Client: The target is a PRC-barrel domain-containing protein from Candidatus Bathyarchaeota.

Target sequence: MKVGKLNGMSVITSDAYTLGEVDGAHTDINTWNITHLDIDLTKEATAELGFKKPFLGALTVCLPISAVEKVGDVITLNRTLLELKNLKECNAE

Starting binder: DPPRWTLTIRFPKEARRVRGSGRLMRAVLFRLTNQDNPDLVFYFRFRYVEGRKSAELRRRLRRFLRRNARELGFSRSDIERLARYPAKLV

Structure prediction before any mutation:
């Protein structure tokens, strides 16, 4: 799976909410596996997940790669939006 | 002990059309952040024409890693792995 092909793809929860779009990835240099996708959340998902709205820009979260079910024209998750309430912010830069 | 760095791969939104060809100029940013000291950060930015492949990226990434190997704590084998694998992700 190439990170470059995922970048900018929309991410859709199993219950059909748009979570956001891919902005990057984290890789463990020891295993070389992608561990997380960096997701720029929509404003709606930011609010629904209980994050505070950032003053500028979008909030970026680290989505575990295990939550991805399918990669097609969009990325489809095997988690509902509610099941994603444990996501943590990750540094954009 | 293995190096304690996290590699982040980002694609800055600065794609540009290459004059006369219709292909896009793209960028990739590799960031190495020390897991024990997050203020220790190394950046490598590479611009490439879409459709041109990883060999040049691999060579330049390898050169970057060799130049910084002491500070990063990377062995020769680490450099070869780090240059090969990230280049495949682009």
């Amino acid at each position: 799976m190439k990170v470059g092909k995922l970048n900018g793809m929309s991410v859709i929860t199993s219950d059909a909410y748009t979570l956001g779009e891919v902005d990057g990835a984290h890789t463990d240099i020891n295993t070389w596996n992608i561990t997380h996708l960096d997701i720029d959340l929509t404003k709606e998902a930011t609010a629904e997940l209980g994050f505070k709205k950032p003053f500028l820009g979008a909030l970026t979260v680290c989505l575990p790669i295990s939550a991805v079910e399918k990669v097609g024209d969009v990325i489809t998750l095997n988690r509902t939006l509610l099941e994603l309430k444990n996501l943590k912010e990750c540094n954009a830069e | 002990d293995p190096p304690r760095w996290t590699l982040t791969i980002r694609f800055p939104k600065e794609a540009r059309r290459v004059r006369g060809s219709g292909r896009l100029m793209r960028a990739v940013l590799f960031r190495l952040t020390n897991q024990d000291n997050p203020d220790l950060v190394f950046y490598f930015r590479f611009r490439y024409v879409e459709g041109r492949k990883s060999a040049e990226l691999r060579r330049r990434l390898r050169r970057f890693l060799r130049r910084n190997a002491r500070e990063l704590g990377f062995s020769r084998s680490d450099i070869e792995r780090l240059a090969r694998y990230p280049a495949k992700l682009v």

Consultant: All structures and binding effects here are computed predictions, not measurements.

Client: Give me a call on I9N with L89H: keep, cut, or indifferent?

Consultant: Cut; predicted binding worsens. Binder Ile9 in the first strand and Leu89 in the second helix both become polar. Neither version docks with confidence, so contacts cannot explain the drop.

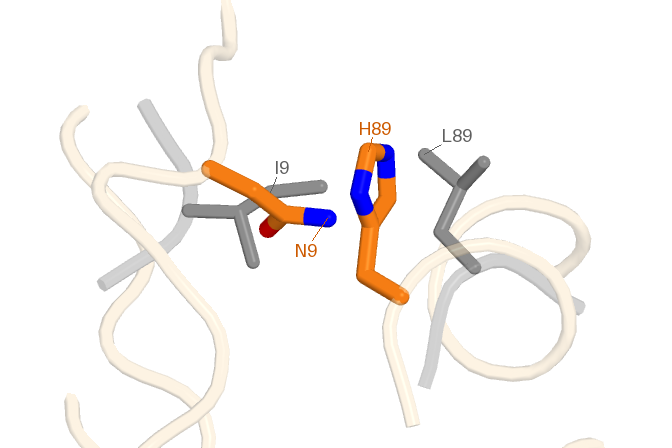
I9N and L89H, with old side chains gray and new ones orange; target residues, blue in these close-ups, are too distant to appear here. Here and below, any dashes link polar atoms that lie close in one sampled model; the text counts only contacts that most of the models share.

Client: Does the F11V, K53W, Y85T variant enhance binding?

Consultant: No, it reduces predicted binding. The binder loses aromatic rings in its first strand and second helix and gains one in a loop. Its placement stays uncertain, and so does the cause.

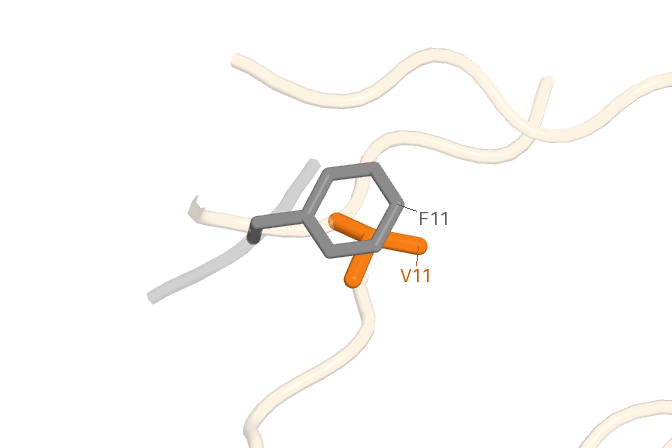
F11V, with no target residue near enough to draw.

Client: Is F11H with L82K bad news for binding?

Consultant: Yes, the prediction is bad news. Two hydrophobic binder residues, in the first strand and second helix, turn polar, again without a reliable pose to interpret. The starting design remains the parent sequence.

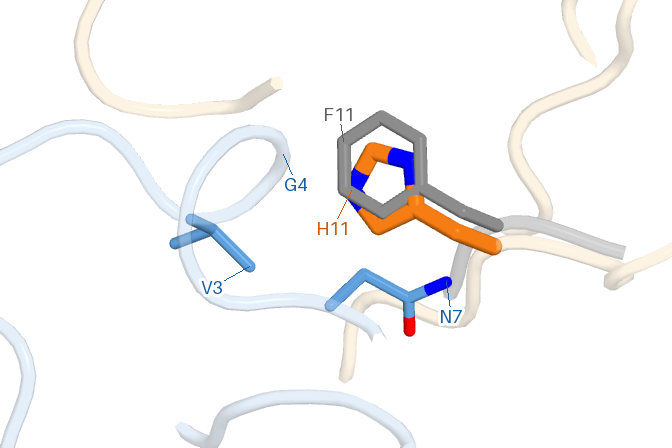
F11H with target Val3, Gly4 and Asn7.

Client: Would you expect W5F, G20R and L89A to loosen the binder's hold?

Consultant: No, they tighten the predicted hold, and a credible pose emerges. Binder Phe5 rests against target Ile29, and their backbones hydrogen-bond. Binder Ala89 makes backbone hydrogen bonds with target Val3 and Gly4, while Arg20, in a binder loop, has no lasting contact. Smaller side chains at 5 and 89 may let the backbones approach, though no change is tested alone. This becomes the parent sequence.

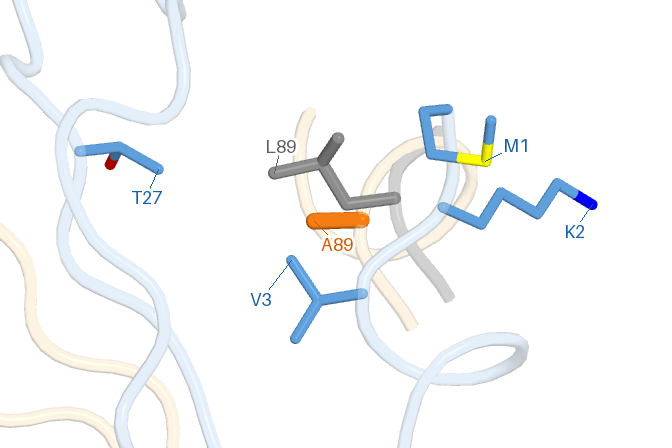
L89A with target Met1, Lys2, Val3 and Thr27.

Client: What is your call on Q35Y with F74Q?

Consultant: Cut; predicted binding worsens sharply. In the parent's loops, Gln35 only grazes target Asp28, whereas Phe74 lies against target Ile29. The variant has no dependable pose. Losing that hydrophobic contact is a plausible cause, though Tyr35 may contribute.

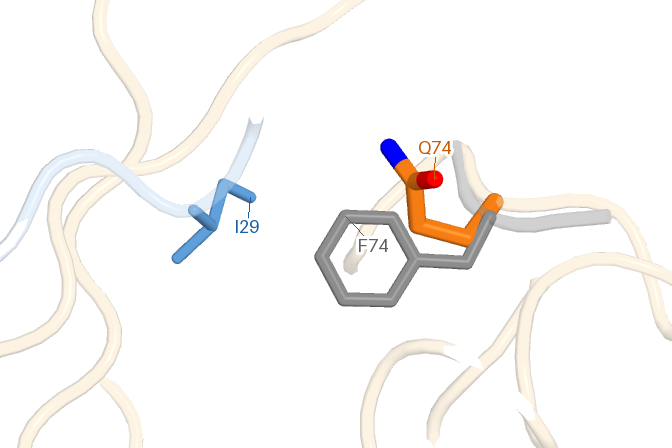
F74Q with target Ile29.

Client: Does T6F with Q35D enhance binding?

Consultant: No, it greatly reduces predicted binding, and the docking becomes uncertain. Binder Thr6 sits against target His26, where phenylalanine may be too bulky. Binder Asp35 could also be repelled by target Asp28.

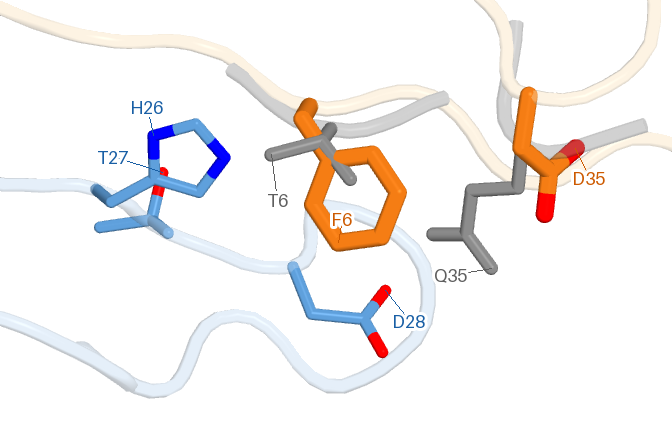
T6F and Q35D with target His26, Thr27 and Asp28.

Client: Are V18D and P86S bad news?

Consultant: No, they are predicted to be good news, and both enter the parent sequence. Neither binder position holds a steady target contact before or after. Among shifts elsewhere, binder Tyr85 settles against target Thr27 and binder Pro2 gains a backbone hydrogen bond to target Asn30, while binder Thr6 leaves target His26. Removing a proline may help the binder's second helix, but that is inference.

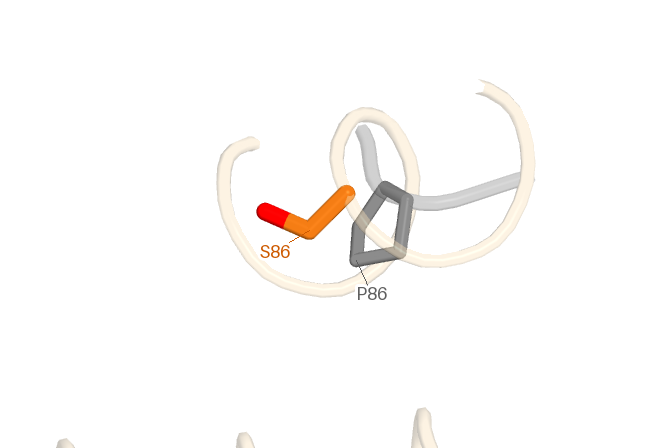
P86S, with no target residue within drawing range.

Client: Would R10M with R31Q loosen the hold?

Consultant: Yes, the modelled hold loosens greatly. Binder Arg10, in the first strand, forms a salt bridge with target Asp38 and presses against both it and target Ala92. Methionine offers length without charge and only brushes the target. Binder position 31, in the second strand, makes marginal contact either way, so the lost salt bridge is the likelier cause.

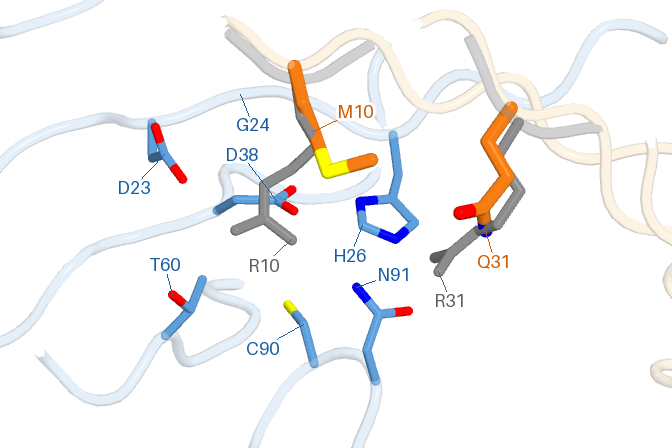
R10M and R31Q with target Asp23, Gly24, His26, Asp38 and Asn91.

Client: Keep, cut, or indifferent on F5L, R10N and R31Q?

Consultant: Cut; predicted binding falls steeply. Binder Leu5 preserves both the packing and the backbone bond with target Ile29, and Gln31 remains peripheral. Binder Asn10 hydrogen-bonds to target Asp38, but a short, neutral partner seems a poor substitute for arginine.

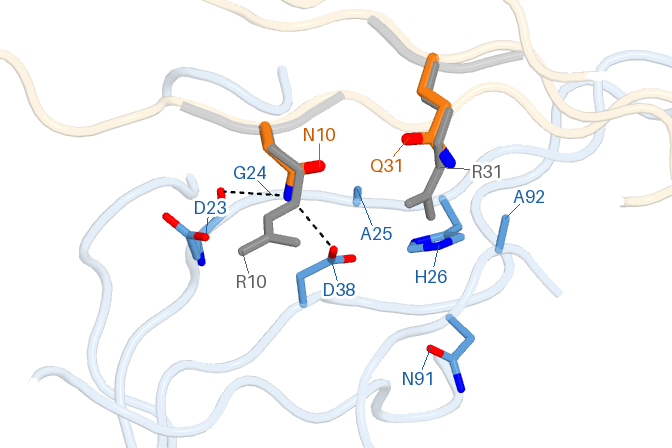
R10N and R31Q with target Asp23, His26, Asp38, Asn91 and Ala92.

Client: Does the T8Q, R10V, L82Y variant enhance binding?

Consultant: No, predicted binding is much weaker. Binder Gln8 stays against target His26 but hydrogen-bonds to target Asp38 instead. Binder Val10 cannot form the salt bridge. At binder position 82, leucine's contact with target Trp32 gives way to tyrosine's with target Ile29 and Asn30, and binder Arg81 also leaves Trp32. The new hydrogen bonds apparently fail to offset these losses.

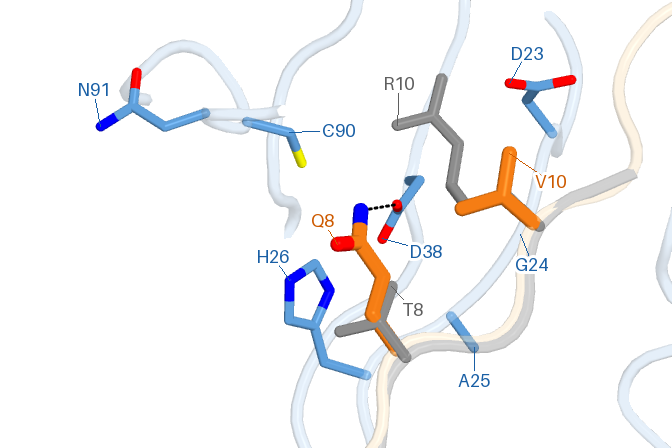
R10V and T8Q with target Asp23, Gly24, His26 and Asp38.

Client: Is F11L with L29R bad news?

Consultant: No, neither good nor bad in the prediction, so the parent sequence stays. Binder Leu11 keeps phenylalanine's backbone bond to target Asp23 and its packing with target Val3 and Asn7, losing only Gly4. Binder position 29, in the second strand, has no stable contact either way. The ring at 11 therefore looks dispensable.

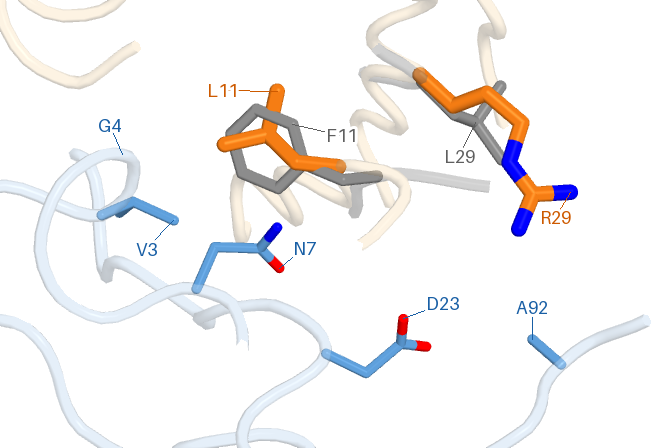
F11L and L29R with target Val3, Gly4, Asn7, Asp23 and Ala92.

Client: Would you expect L7Q, F74Y and Y85F to loosen the hold?

Consultant: Yes, severely, and the predicted pose becomes unreliable. In the parent, binder Leu7 pairs its backbone with target Thr27, and binder Phe74 touches target Ile29. Binder Tyr85 hydrogen-bonds to Thr27 and leans on it and target Trp32. Phenylalanine lacks tyrosine's hydroxyl, while the other changes add polarity near hydrophobic target residues. Any of them could matter.

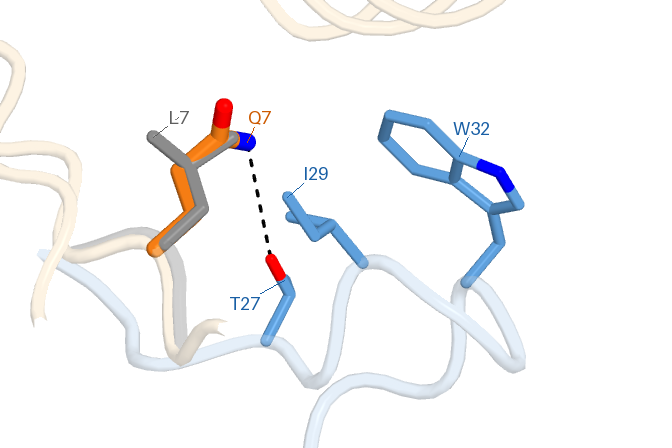
L7Q with target Thr27, Ile29 and Trp32.

Client: Give me a call on L7Y, F74Q and A89E.

Consultant: Cut; predicted binding is far worse, with no trustworthy pose. Glutamine again replaces the binder ring that meets target Ile29. Binder positions 7 and 89 both hydrogen-bond through their backbones in the parent, and larger side chains might disturb that close approach.

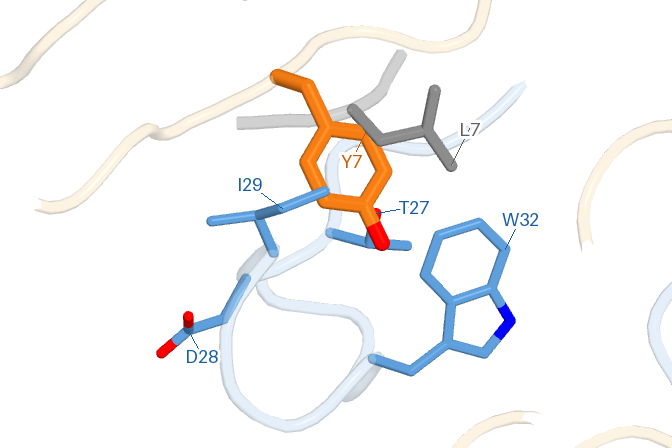
L7Y with target Thr27, Asp28, Ile29 and Trp32.

Client: Does combining F5Y, I9F and R10M enhance binding?

Consultant: No, it strongly reduces predicted binding. Binder Tyr5 retains the contacts with target Ile29, and binder Phe9, like isoleucine, meets target Val3 and pairs its backbone with target Ala25. The conspicuous loss is binder Arg10's salt bridge to target Asp38. Binder Arg31 is retained this time, which further implicates position 10.

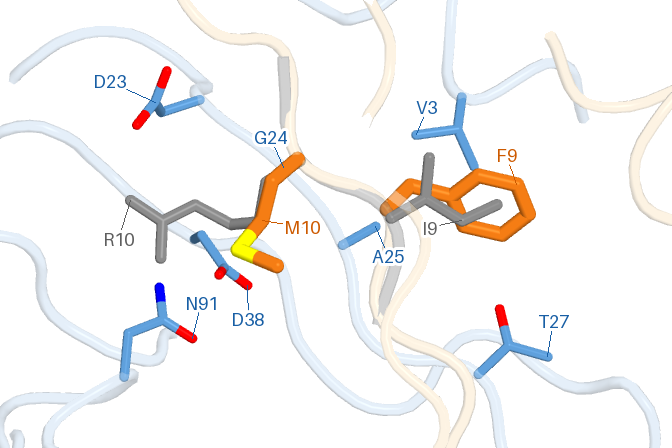
R10M and I9F with target Val3, Asp23, Ala25 and Asp38.

Client: Are L7R, K88R and A89E bad news?

Consultant: Yes, very bad news for predicted binding, and no clear pose survives. Binder Lys88 only skims target Lys2, and arginine conserves its charge. The new charges at binder positions 7 and 89, where the parent's backbone bonds to target Thr27, Val3 and Gly4, seem more disruptive.

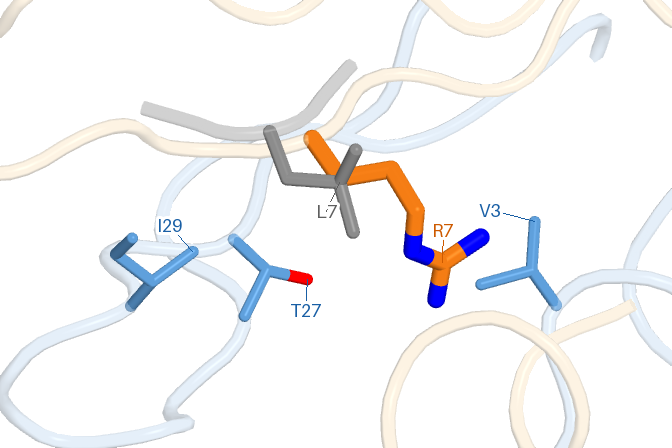
L7R, laid onto the parent's pose, with target Val3, Thr27 and Ile29.

Client: Would R10S, R31Q and A89I loosen the hold?

Consultant: Yes, the computed hold is far looser and the placement doubtful. Binder Ser10 cannot supply the charge that pairs with target Asp38, and Gln31 alters only a faint contact. A branched Ile89 may also crowd the binder's approach to target Val3 and Gly4.

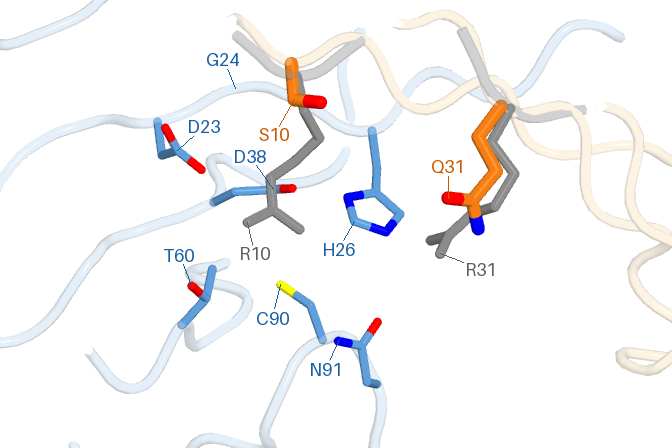
R10S and R31Q with target Asp23, His26, Asp38 and Asn91.

Client: What is your call on L7I, F74N and L82I?

Consultant: Cut; predicted binding drops heavily, without a convincing pose. Binder Asn74 removes the ring that meets target Ile29. Isoleucine keeps binder positions 7 and 82 hydrophobic, but branches nearer the backbone and may fit less well beside target Thr27 and Trp32. These effects cannot be separated.

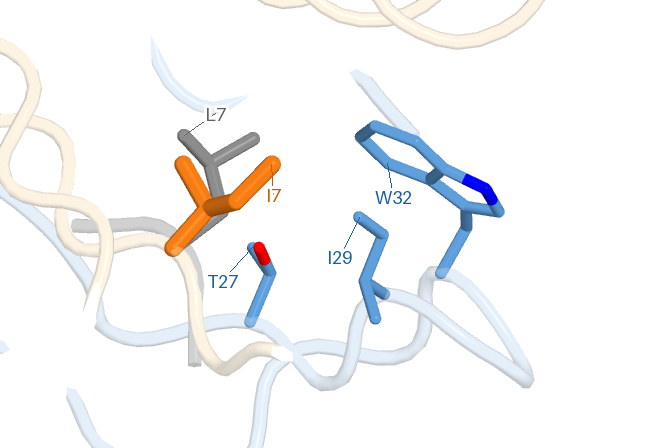
L7I with target Thr27, Ile29 and Trp32.

Client: Does the T8I, Y43E, D78L variant enhance binding?

Consultant: Yes, it enhances predicted binding, and all three are carried forward. Binder Ile8 gives up threonine's hydrogen bond to target His26 but still rests against it. In the binder's third strand, Glu43 loses tyrosine's contact with target Glu93. In its second helix, Leu78 reaches target Trp32, which aspartate did not steadily touch. Covering more of that tryptophan plausibly helps, though the credit belongs to the set.

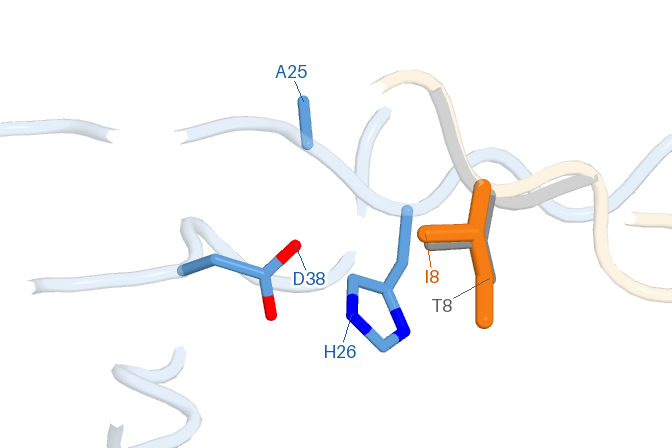
T8I with target Ala25, His26 and Asp38.

Client: Which design is best overall?

Consultant: The one from this round, which carries W5F, T8I, V18D, G20R, Y43E, D78L, P86S and L89A. It is predicted to bind far better than the start, with a confidently modelled interface.

Final binder: DPPRFTLIIRFPKEARRDRRSGRLMRAVLFRLTNQDNPDLVFEFRFRYVEGRKSAELRRRLRRFLRRNARELGFSRSLIERLARYSAKAV

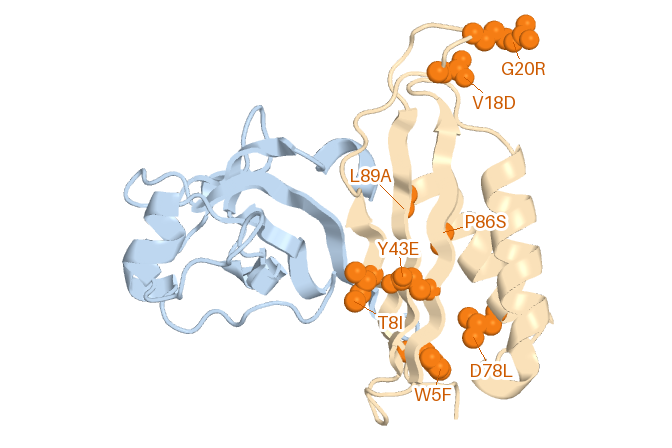
The final complex, with the target pale blue, the binder pale orange and side chains that differ from the start as orange spheres.

Client: What does this target want from a binder?

Consultant: The predictions favor a strand laid along the target's own, with binder residues 5, 7, 9 and 11 pairing their backbones with target Ile29, Thr27, Ala25 and Asp23. Hydrophobic side chains suit those binder positions: leucine at 7, and apparently either leucine or phenylalanine at 11. Binder Thr6 and Ile8 meet target His26, and binder Arg10 supplies a long, positive partner for target Asp38.

Beyond the strand, they favor binder Phe74 against target Ile29, and binder Leu78, Arg81, Leu82 and Tyr85 around target Trp32, with the tyrosine also hydrogen-bonding to target Thr27. A small Ala89 suits the binder's backbone contact with target Val3 and Gly4.

Avoid neutralizing binder Arg10, replacing Leu7, making Phe74 more polar or enlarging Ala89. Every variant that does so fares far worse in the predictions, although each also carries other changes.